# Fitting a nanobody to Ribonuclease HI

How can a binder grip a surface that mixes greasy side chains with charges of both signs? This site on Ribonuclease HI has a tryptophan and leucines, with arginines on a helix and acidic residues in and beside the strands. A partner must cover the nonpolar atoms without leaving charges buried and unpaired.

Target sequence: MPVVECDIQTARAALADAGASFSDGNSEHELWHADLGDAHAVAYADKLVVQGGSPTDITAVVQPDRGGRVHAYFDGASRGNPGPAAVGWVLVSGDGGIVAEGGDTIGRATNNQAEYDALIAALEAAADFGFDDIELRGDSQLVEKQLTGAWDTNDPDLRRKRVRARELLTGFDDWSITHVPRATNERADALANEALDDA

Starting nanobody: QVQLVESGGGLVQAGGSLRLSCAASGSLRNFFIVGWYRQAPGKQREVVATSLSRRYTDYADSVKGRFTISRDNDKNTVDLQMNNLKPEDTADYYCRAGKDTDPDDEGAYWGQGTQVTVSS

The predicted pose of the binder on its target:
Amino acid sequence: MPVVECDIQTARAALADAGASFSDGNSEHELWHADLGDAHAVAYADKLVVQGGSPTDITAVVQPDRGGRVHAYFDGASRGNPGPAAVGWVLVSGDGGIVAEGGDTIGRATNNQAEYDALIAALEAAADFGFDDIELRGDSQLVEKQLTGAWDTNDPDLRRKRVRARELLTGFDDWSITHVPRATNERADALANEALDDA
Amino acid sequence: QVQLVESGGGLVQAGGSLRLSCAASGSLRNFFIVGWYRQAPGKQREVVATSLSRRYTDYADSVKGRFTISRDNDKNTVDLQMNNLKPEDTADYYCRAGKDTDPDDEGAYWGQGTQVTVSS
């Protein structure tokens, strides 16, 4: 479920122009709720928490085409191999600010399936914001090596996910993927585990 | 539905240089991998260079340091700069664009080839 960093006054105006319906917040920290298409947003002082079957119905409105470079951190978590699984991702702009982050459950999956699904979620989110270049960062050597073709991908499920990730990558002018230490990927890891804890 | 047309081949003296160019009739952005292959008489076709992006290029050991692949998705071209050419580089050179990364990918397109001859 995406969390979008934004100017709340600007976001509300954009959602109103797009035809969103609004309702009151449920607590002192919730400023308002909005519904647009198949998406629901809860507004806080400096961010939106976006839910629903198509969160892009809201996120595309409040964060129009950004251009430029994004650093996309991704992590898959599973409790068992296979077991209950989730994905987490964080988009960081070139100036170091978090643009958006999200986490969601994906049902039962292996560790490697969850890592690929996290990669796909990060790519989809980055594409929705209209970045030109993407630098992917994850703690799965297997995903890095298979995505770049350094390792074969023989598992049919992983191969299908690899194809989807590569299709998304063709939408960027340039891209890279770097294996990073787990300590560097802590925020994406936390988002995945929070999604599992909240399910 | 994409045509790939190679150019730039010809006769060159050993130690010389050539630049091969591959022009695509459609968008190269739709292809994850592009590359150059070659086939010498009586030999199997072999990979020379591939590009997934500006940052991810790979070369056959026999050409590393001498050949450079360039992909320009805006101009829909894939070029191969060949320096310090040797007689063993004599071959037909083929451009390839593939959507899937499998070497046997049915969705891949090939050019008709351009002949490079390096005389000693």

All structures and outcomes here are computed, not measured. Residues are numbered sequentially along each chain, without an antibody numbering scheme. The nanobody's binding loops are CDR1, CDR2 and CDR3, and its starting sequence is the first working design.

## Design 1

Q: What does Leu52→Ile/Tyr56→Ser do in CDR2?

A: The design is predicted to bind far more weakly. Both original residues pack against the target's Thr148 and Trp175, and Tyr56 also touches Ser176 and hydrogen-bonds to the Ile177 backbone. The variant has no reliable pose. Reshaping one side chain while shrinking the other may uncover this patch.

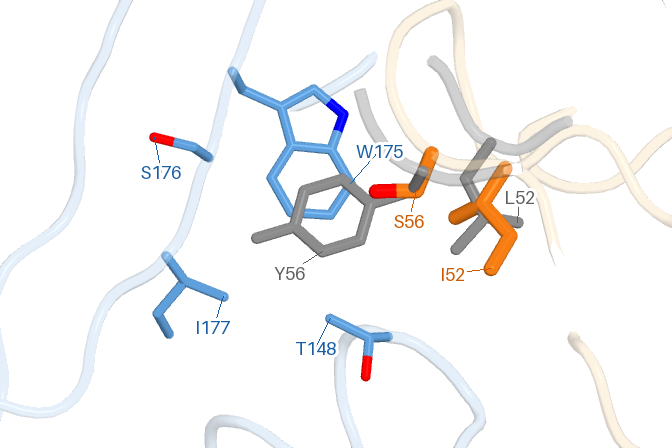
Leu52→Ile/Tyr56→Ser near target Thr148, Trp175 and Ser176, with old side chains gray, new ones orange and target residues blue. In every panel, a dashed line is a polar contact in that particular model; only those that persist from model to model count as bonds in the text.

## Design 2

Q: How does Asp100→Gln/Thr101→Ser fare in CDR3?

A: Predicted affinity is much lower. Asp100 forms a salt bridge with target Arg162, while Thr101 packs against and hydrogen-bonds to target Arg166. Glutamine lacks the charge and serine the methyl group, and either loss might explain why the model cannot settle on a complex.

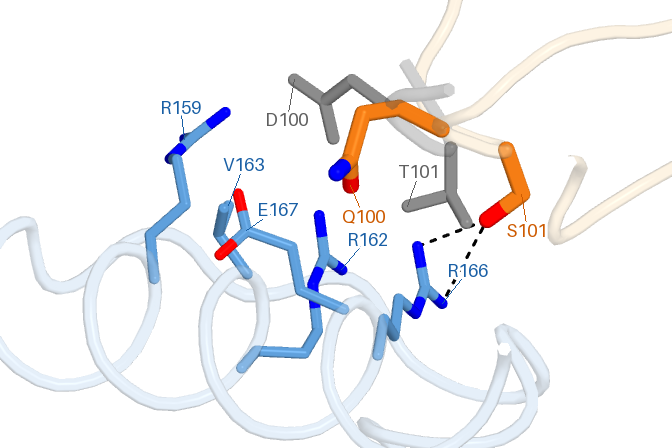
Asp100→Gln/Thr101→Ser near target Arg159, Arg162 and Arg166.

## Design 3

Q: What follows from Arg29→Lys/Phe32→Ile/Tyr56→Thr, spanning CDR1 and CDR2?

A: The calculation strongly disfavors it. Arg29 pairs with target Asp173, and Phe32 rests on target Arg166 and Trp175. Lysine keeps the charge, but the other mutations strip aromatic rings from around the tryptophan. With the variant's placement uncertain, no single cause stands out.

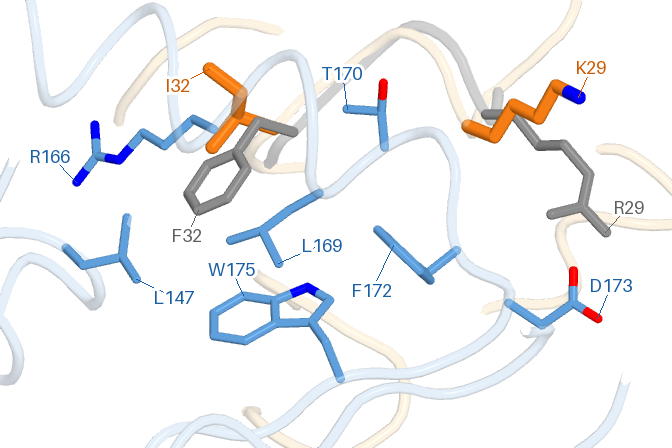
Phe32→Ile and Arg29→Lys laid onto the earlier design's pose, near target Arg166, Asp173 and Trp175.

## Design 4

Q: What happens with Leu52→Val/Arg55→Tyr in CDR2?

A: This pair is expected to reduce affinity sharply, and no dependable pose emerges. Arg55 makes salt bridges to the target's Glu135 and Asp174 and a hydrogen bond to its Ser176. Tyrosine cannot offset those acids, and valine may fall short of the surface Leu52 covers.

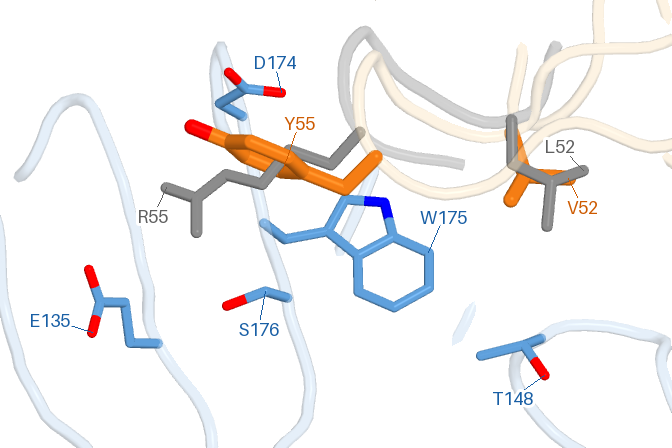
Arg55→Tyr/Leu52→Val near target Glu135, Thr148, Asp174 and Trp175.

## Design 5

Q: And Arg54→Lys/Arg55→Leu, in the same loop?

A: The design is less likely to bind, by the model, which cannot place it with confidence. Arg54 only grazes target Asp174, and lysine preserves its charge. Losing the salt bridges of Arg55 is the likelier cause, though that mutation is not tested alone.

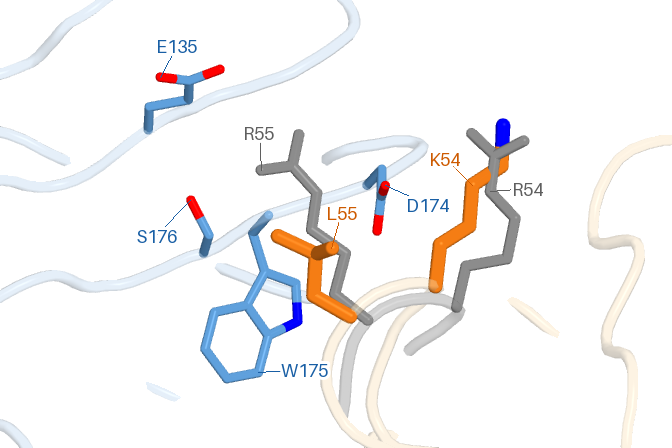
Arg55→Leu/Arg54→Lys near target Glu135, Asp174 and Ser176.

## Design 6

Q: Where does Leu52→Asp/Ser53→Ile/Asp100→Glu lead?

A: It leads to far lower predicted affinity and no trustworthy pose. Leu52 and Ser53 both lie against target Trp175, where aspartate could bury a charge and isoleucine could crowd the ring. Glu100 keeps the charge that pairs with target Arg162, but on a longer arm.

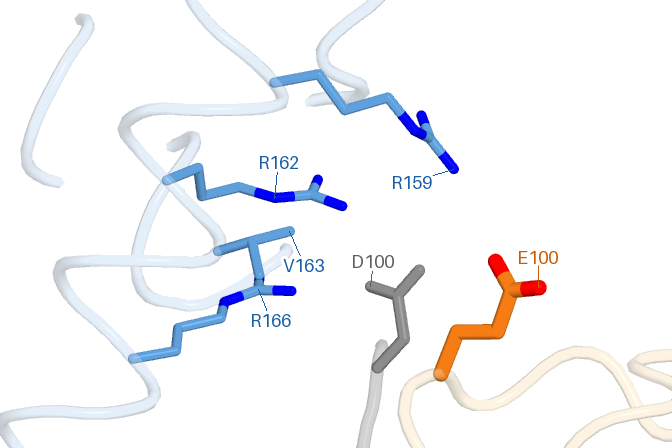
Asp100→Glu laid onto the earlier design's pose, near target Arg159, Arg162 and Arg166.

## Design 7

Q: What is the effect of Arg29→His/Phe32→Trp/Asp102→Asn, across CDR1 and CDR3?

A: Binding is predicted to be much weaker, with no clear docking arrangement. Mostly neutral histidine replaces the partner of target Asp173, and asparagine replaces an acid that pairs with target Arg159 and Arg162. Tryptophan may also be too bulky for the space Phe32 fills. The original sequence remains the working design.

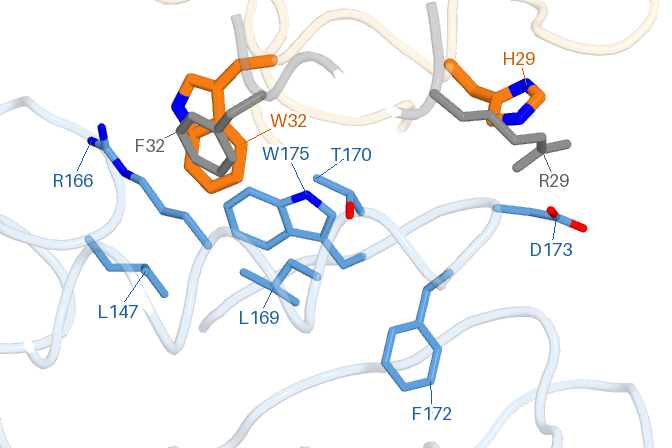
Phe32→Trp and Arg29→His near target Arg166, Asp173 and Trp175.

## Design 8

Q: What does Asp58→Asn do on its own in CDR2?

A: It is expected to enhance affinity, and this becomes the working design. Asp58 has no lasting contact, whereas Asn58 hydrogen-bonds to the backbone of target Thr148. An amide can donate a hydrogen bond to a carbonyl, which a carboxylate cannot, and that plausibly explains the gain.

Other contacts shift too. The binder's Phe32 now reaches target Leu169 and Thr170. Its Arg55 loses the salt bridge to Glu135 and the hydrogen bond to Ser176, and its Thr101 loses the hydrogen bond to Arg166.

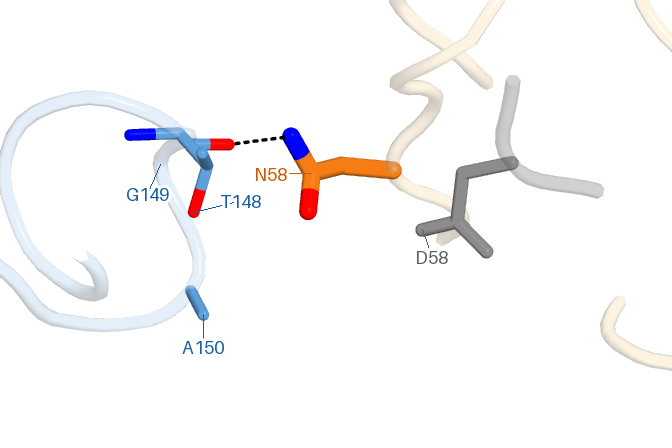
Asp58→Asn near target Thr148, Gly149 and Ala150.

## Design 9

Q: How does Phe32→Tyr/Ile33→Pro in CDR1 compare?

A: Predicted affinity is essentially unchanged, so the working design stays. Tyr32 keeps the packing on target Arg166 and Thr170, adds a backbone hydrogen bond to Arg166, and trades Leu169 and Trp175 for Glu167. Pro33, like isoleucine, merely brushes Arg166.

The binder's Leu52 gains packing on Arg166 and Trp175, and its Asp100 swaps a salt bridge with Arg166 for one with Arg159. Gains and losses seem to cancel.

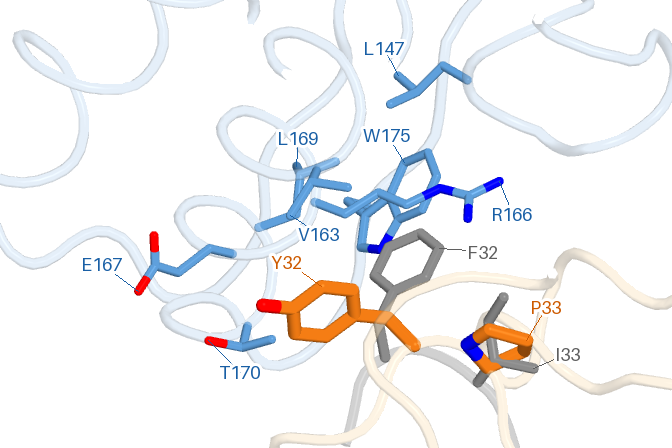
Phe32→Tyr/Ile33→Pro near target Arg166, Glu167, Thr170 and Trp175.

## Design 10

Q: What about Phe32→Tyr/Leu52→Glu/Arg55→Trp?

A: The design is much less likely to bind, by the model, and its pose is unresolved. Tyr32 is tolerated in design 9, so suspicion falls on CDR2. Glutamate puts a charge where Leu52 packs on target Thr148, and tryptophan removes the salt bridge between Arg55 and target Asp174.

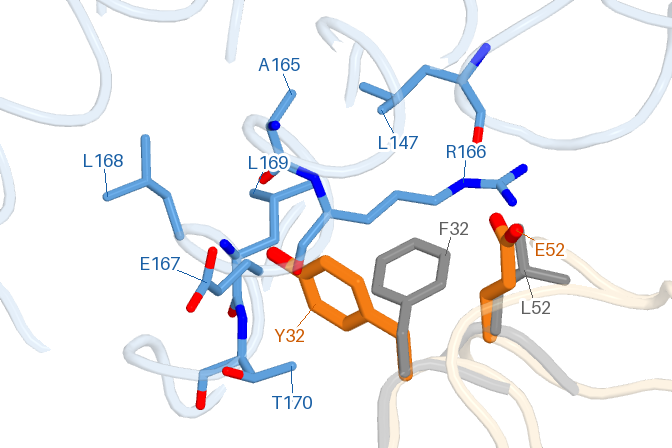
Phe32→Tyr and Leu52→Glu laid onto the earlier design's pose, near target Leu147, Arg166 and Leu169.

## Design 11

Q: What comes of Phe31→Leu/Tyr56→Val/Asp104→Tyr, one mutation in each loop?

A: The calculation disfavors it, and it is set aside. Val56 still packs on target Thr148, Trp175 and Ser176 but lacks tyrosine's hydrogen bond to the Ile177 backbone. Position 31 only skims target Thr170 either way, and position 104 has no stable contact.

The binder's Leu52 gains packing and a backbone hydrogen bond with Trp175, and its Ser53 bonds to Asp174, while its Phe32 leaves Leu169 and Trp175. These mixed changes do not identify a cause.

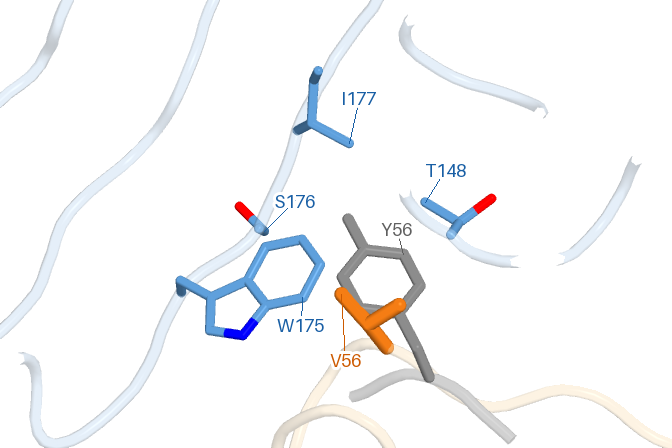
Tyr56→Val near target Thr148, Trp175, Ser176 and Ile177.

## Design 12

Q: What does Tyr56→Val/Thr57→Leu/Ala108→Ser do in CDR2 and CDR3?

A: The design is predicted to bind more tightly, and all three mutations join the working design. Val56 packs on target Trp175 and Ser176, giving up Thr148 and the Ile177 bond. Positions 57 and 108 make no steady contact before or after.

Leu52 and Ser53 gain the same contacts as in design 11, while Phe32 loses target Leu169 and Thr170, and Arg55 stops packing on Ser176. Valine may let CDR2 settle against the strand, but it appears in both designs, so the accompanying mutations must matter.

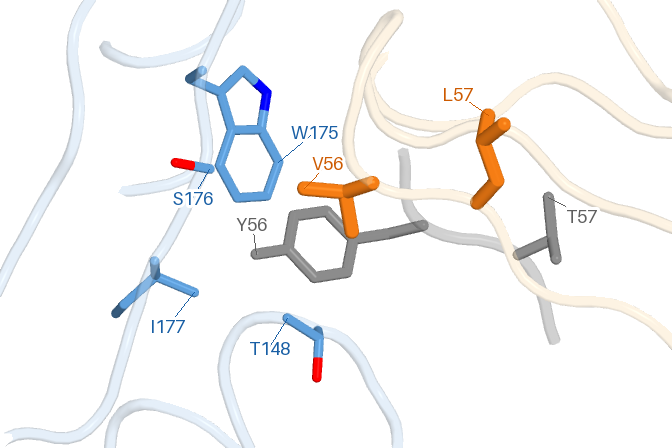
Tyr56→Val and Thr57→Leu near target Thr148, Trp175 and Ser176.

## Design 13

Q: What happens with Pro103→Glu alone in CDR3?

A: Predicted affinity is lower, and proline stays. Neither residue holds a contact with the target, so contacts do not explain the result. Proline restricts the backbone and may help position the binder's nearby Asp100.

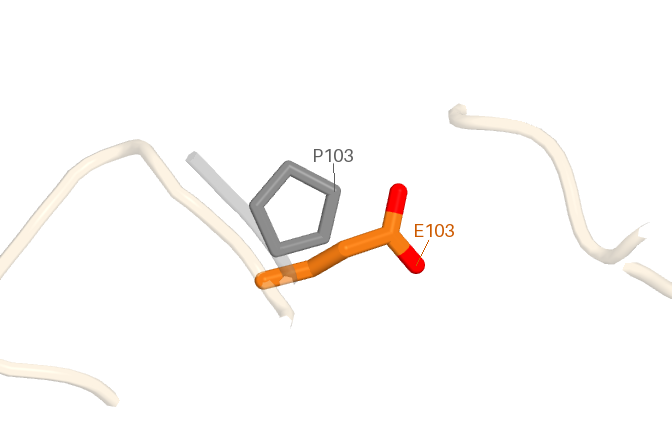
Pro103→Glu, with no target residue close enough to be drawn.

## Design 14

Q: How does Leu52→Ala/Ser53→Ala/Arg55→Pro fare in CDR2?

A: It is expected to reduce affinity greatly, and the model finds no convincing complex. Leu52 packs on target Thr148 and Trp175, Ser53 hydrogen-bonds to Asp174 and the Trp175 backbone, and Arg55 pairs with Asp174. Removing bulk, hydroxyl and charge together probably undoes this grip, and proline may distort the loop.

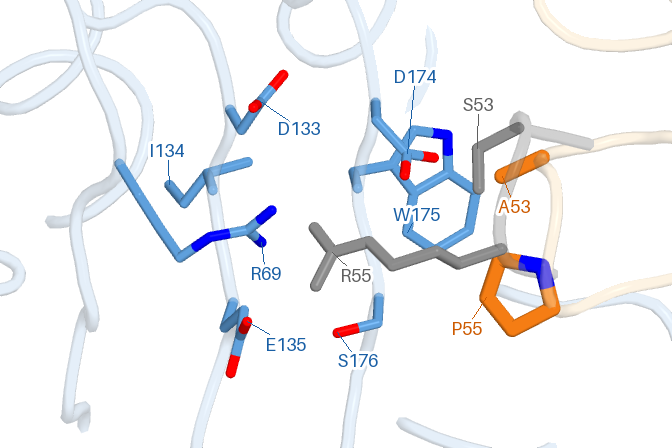
Arg55→Pro and Ser53→Ala near target Glu135, Asp174 and Trp175.

## Design 15

Q: What follows from Phe31→Leu/Ile33→Val in CDR1?

A: The calculation favors this pair, which enters the working design. Leu31 grazes target Thr170 just as phenylalanine does, and position 33 has no steady contact in either form. Contacts offer no explanation, though smaller neighbors might help seat the binder's Phe32.

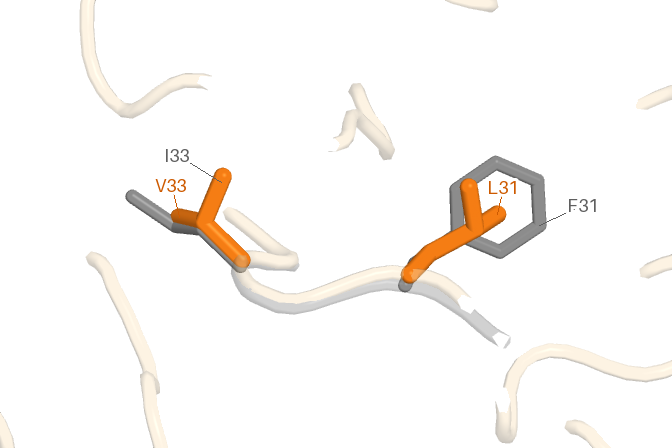
Phe31→Leu/Ile33→Val, with no target residue near enough to be drawn.

## Design 16

Q: What is the effect of Val56→Asn/Leu57→Ile/Glu106→Pro, in CDR2 and CDR3?

A: The design is predicted to bind more weakly and is not kept. Asn56 still packs on target Trp175 and adds a hydrogen bond to its backbone, but loses Ser176, while the binder's Arg55 stops packing on Asp174. Positions 57 and 106 remain without steady contacts. The new bond may not repay the lost packing, or the other mutations may reshape their loops.

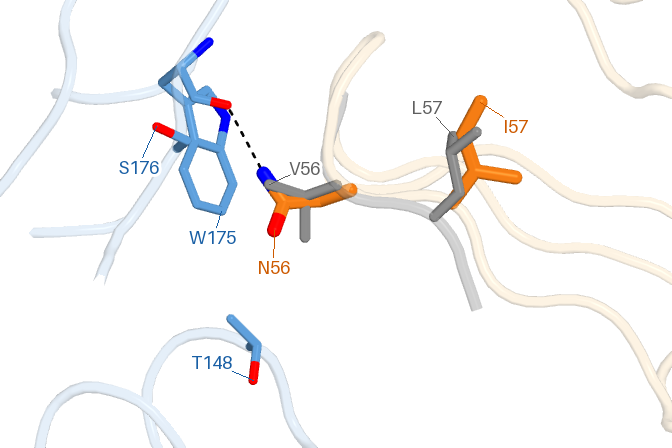
Val56→Asn and Leu57→Ile near target Thr148, Trp175 and Ser176.

## What this target wants

Design 15 is the best overall, carrying Phe31→Leu/Ile33→Val/Tyr56→Val/Thr57→Leu/Asp58→Asn/Ala108→Ser. Its interface is modelled with confidence, and its predicted affinity is far higher than at the start.

Final nanobody: QVQLVESGGGLVQAGGSLRLSCAASGSLRNLFVVGWYRQAPGKQREVVATSLSRRVLNYADSVKGRFTISRDNDKNTVDLQMNNLKPEDTADYYCRAGKDTDPDDEGSYWGQGTQVTVSS

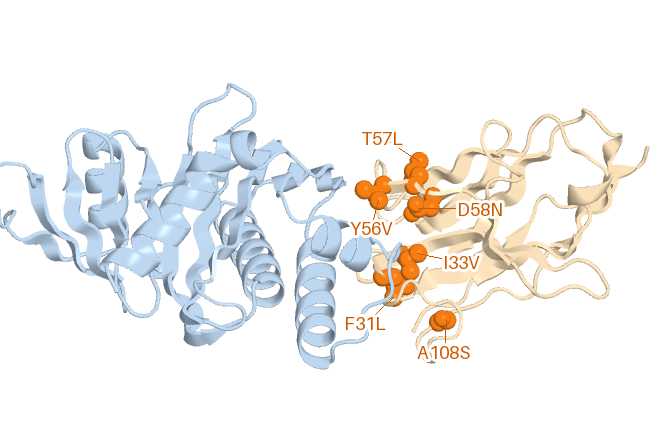
The final complex, with the target pale blue, the binder pale orange and side chains that differ from the start as orange spheres.

The predictions favor enclosing target Trp175 with an aromatic ring at binder position 32, leucine at 52, a small hydroxyl-bearing residue at 53 and compact nonpolar valine at 56. The backbones of binder residues 52 and 54 add hydrogen bonds to the same target strand. Asparagine is favored over aspartate at 58, although its bond to target Thr148 is not among the final contacts.

Around this center, the predictions favor complementary charges. The binder's Arg29 meets Asp173, its Arg55 meets Glu135 and Asp174 despite the target's nearby Arg69, and its Asp100 meets Arg162.

The calculations argue against replacing Pro103 with glutamate, and against designs that shrink or charge position 52, remove the charge at 55, or put isoleucine or tryptophan at 32. Apart from the Pro103 result, these warnings rest on combined mutations, so each position's share remains uncertain.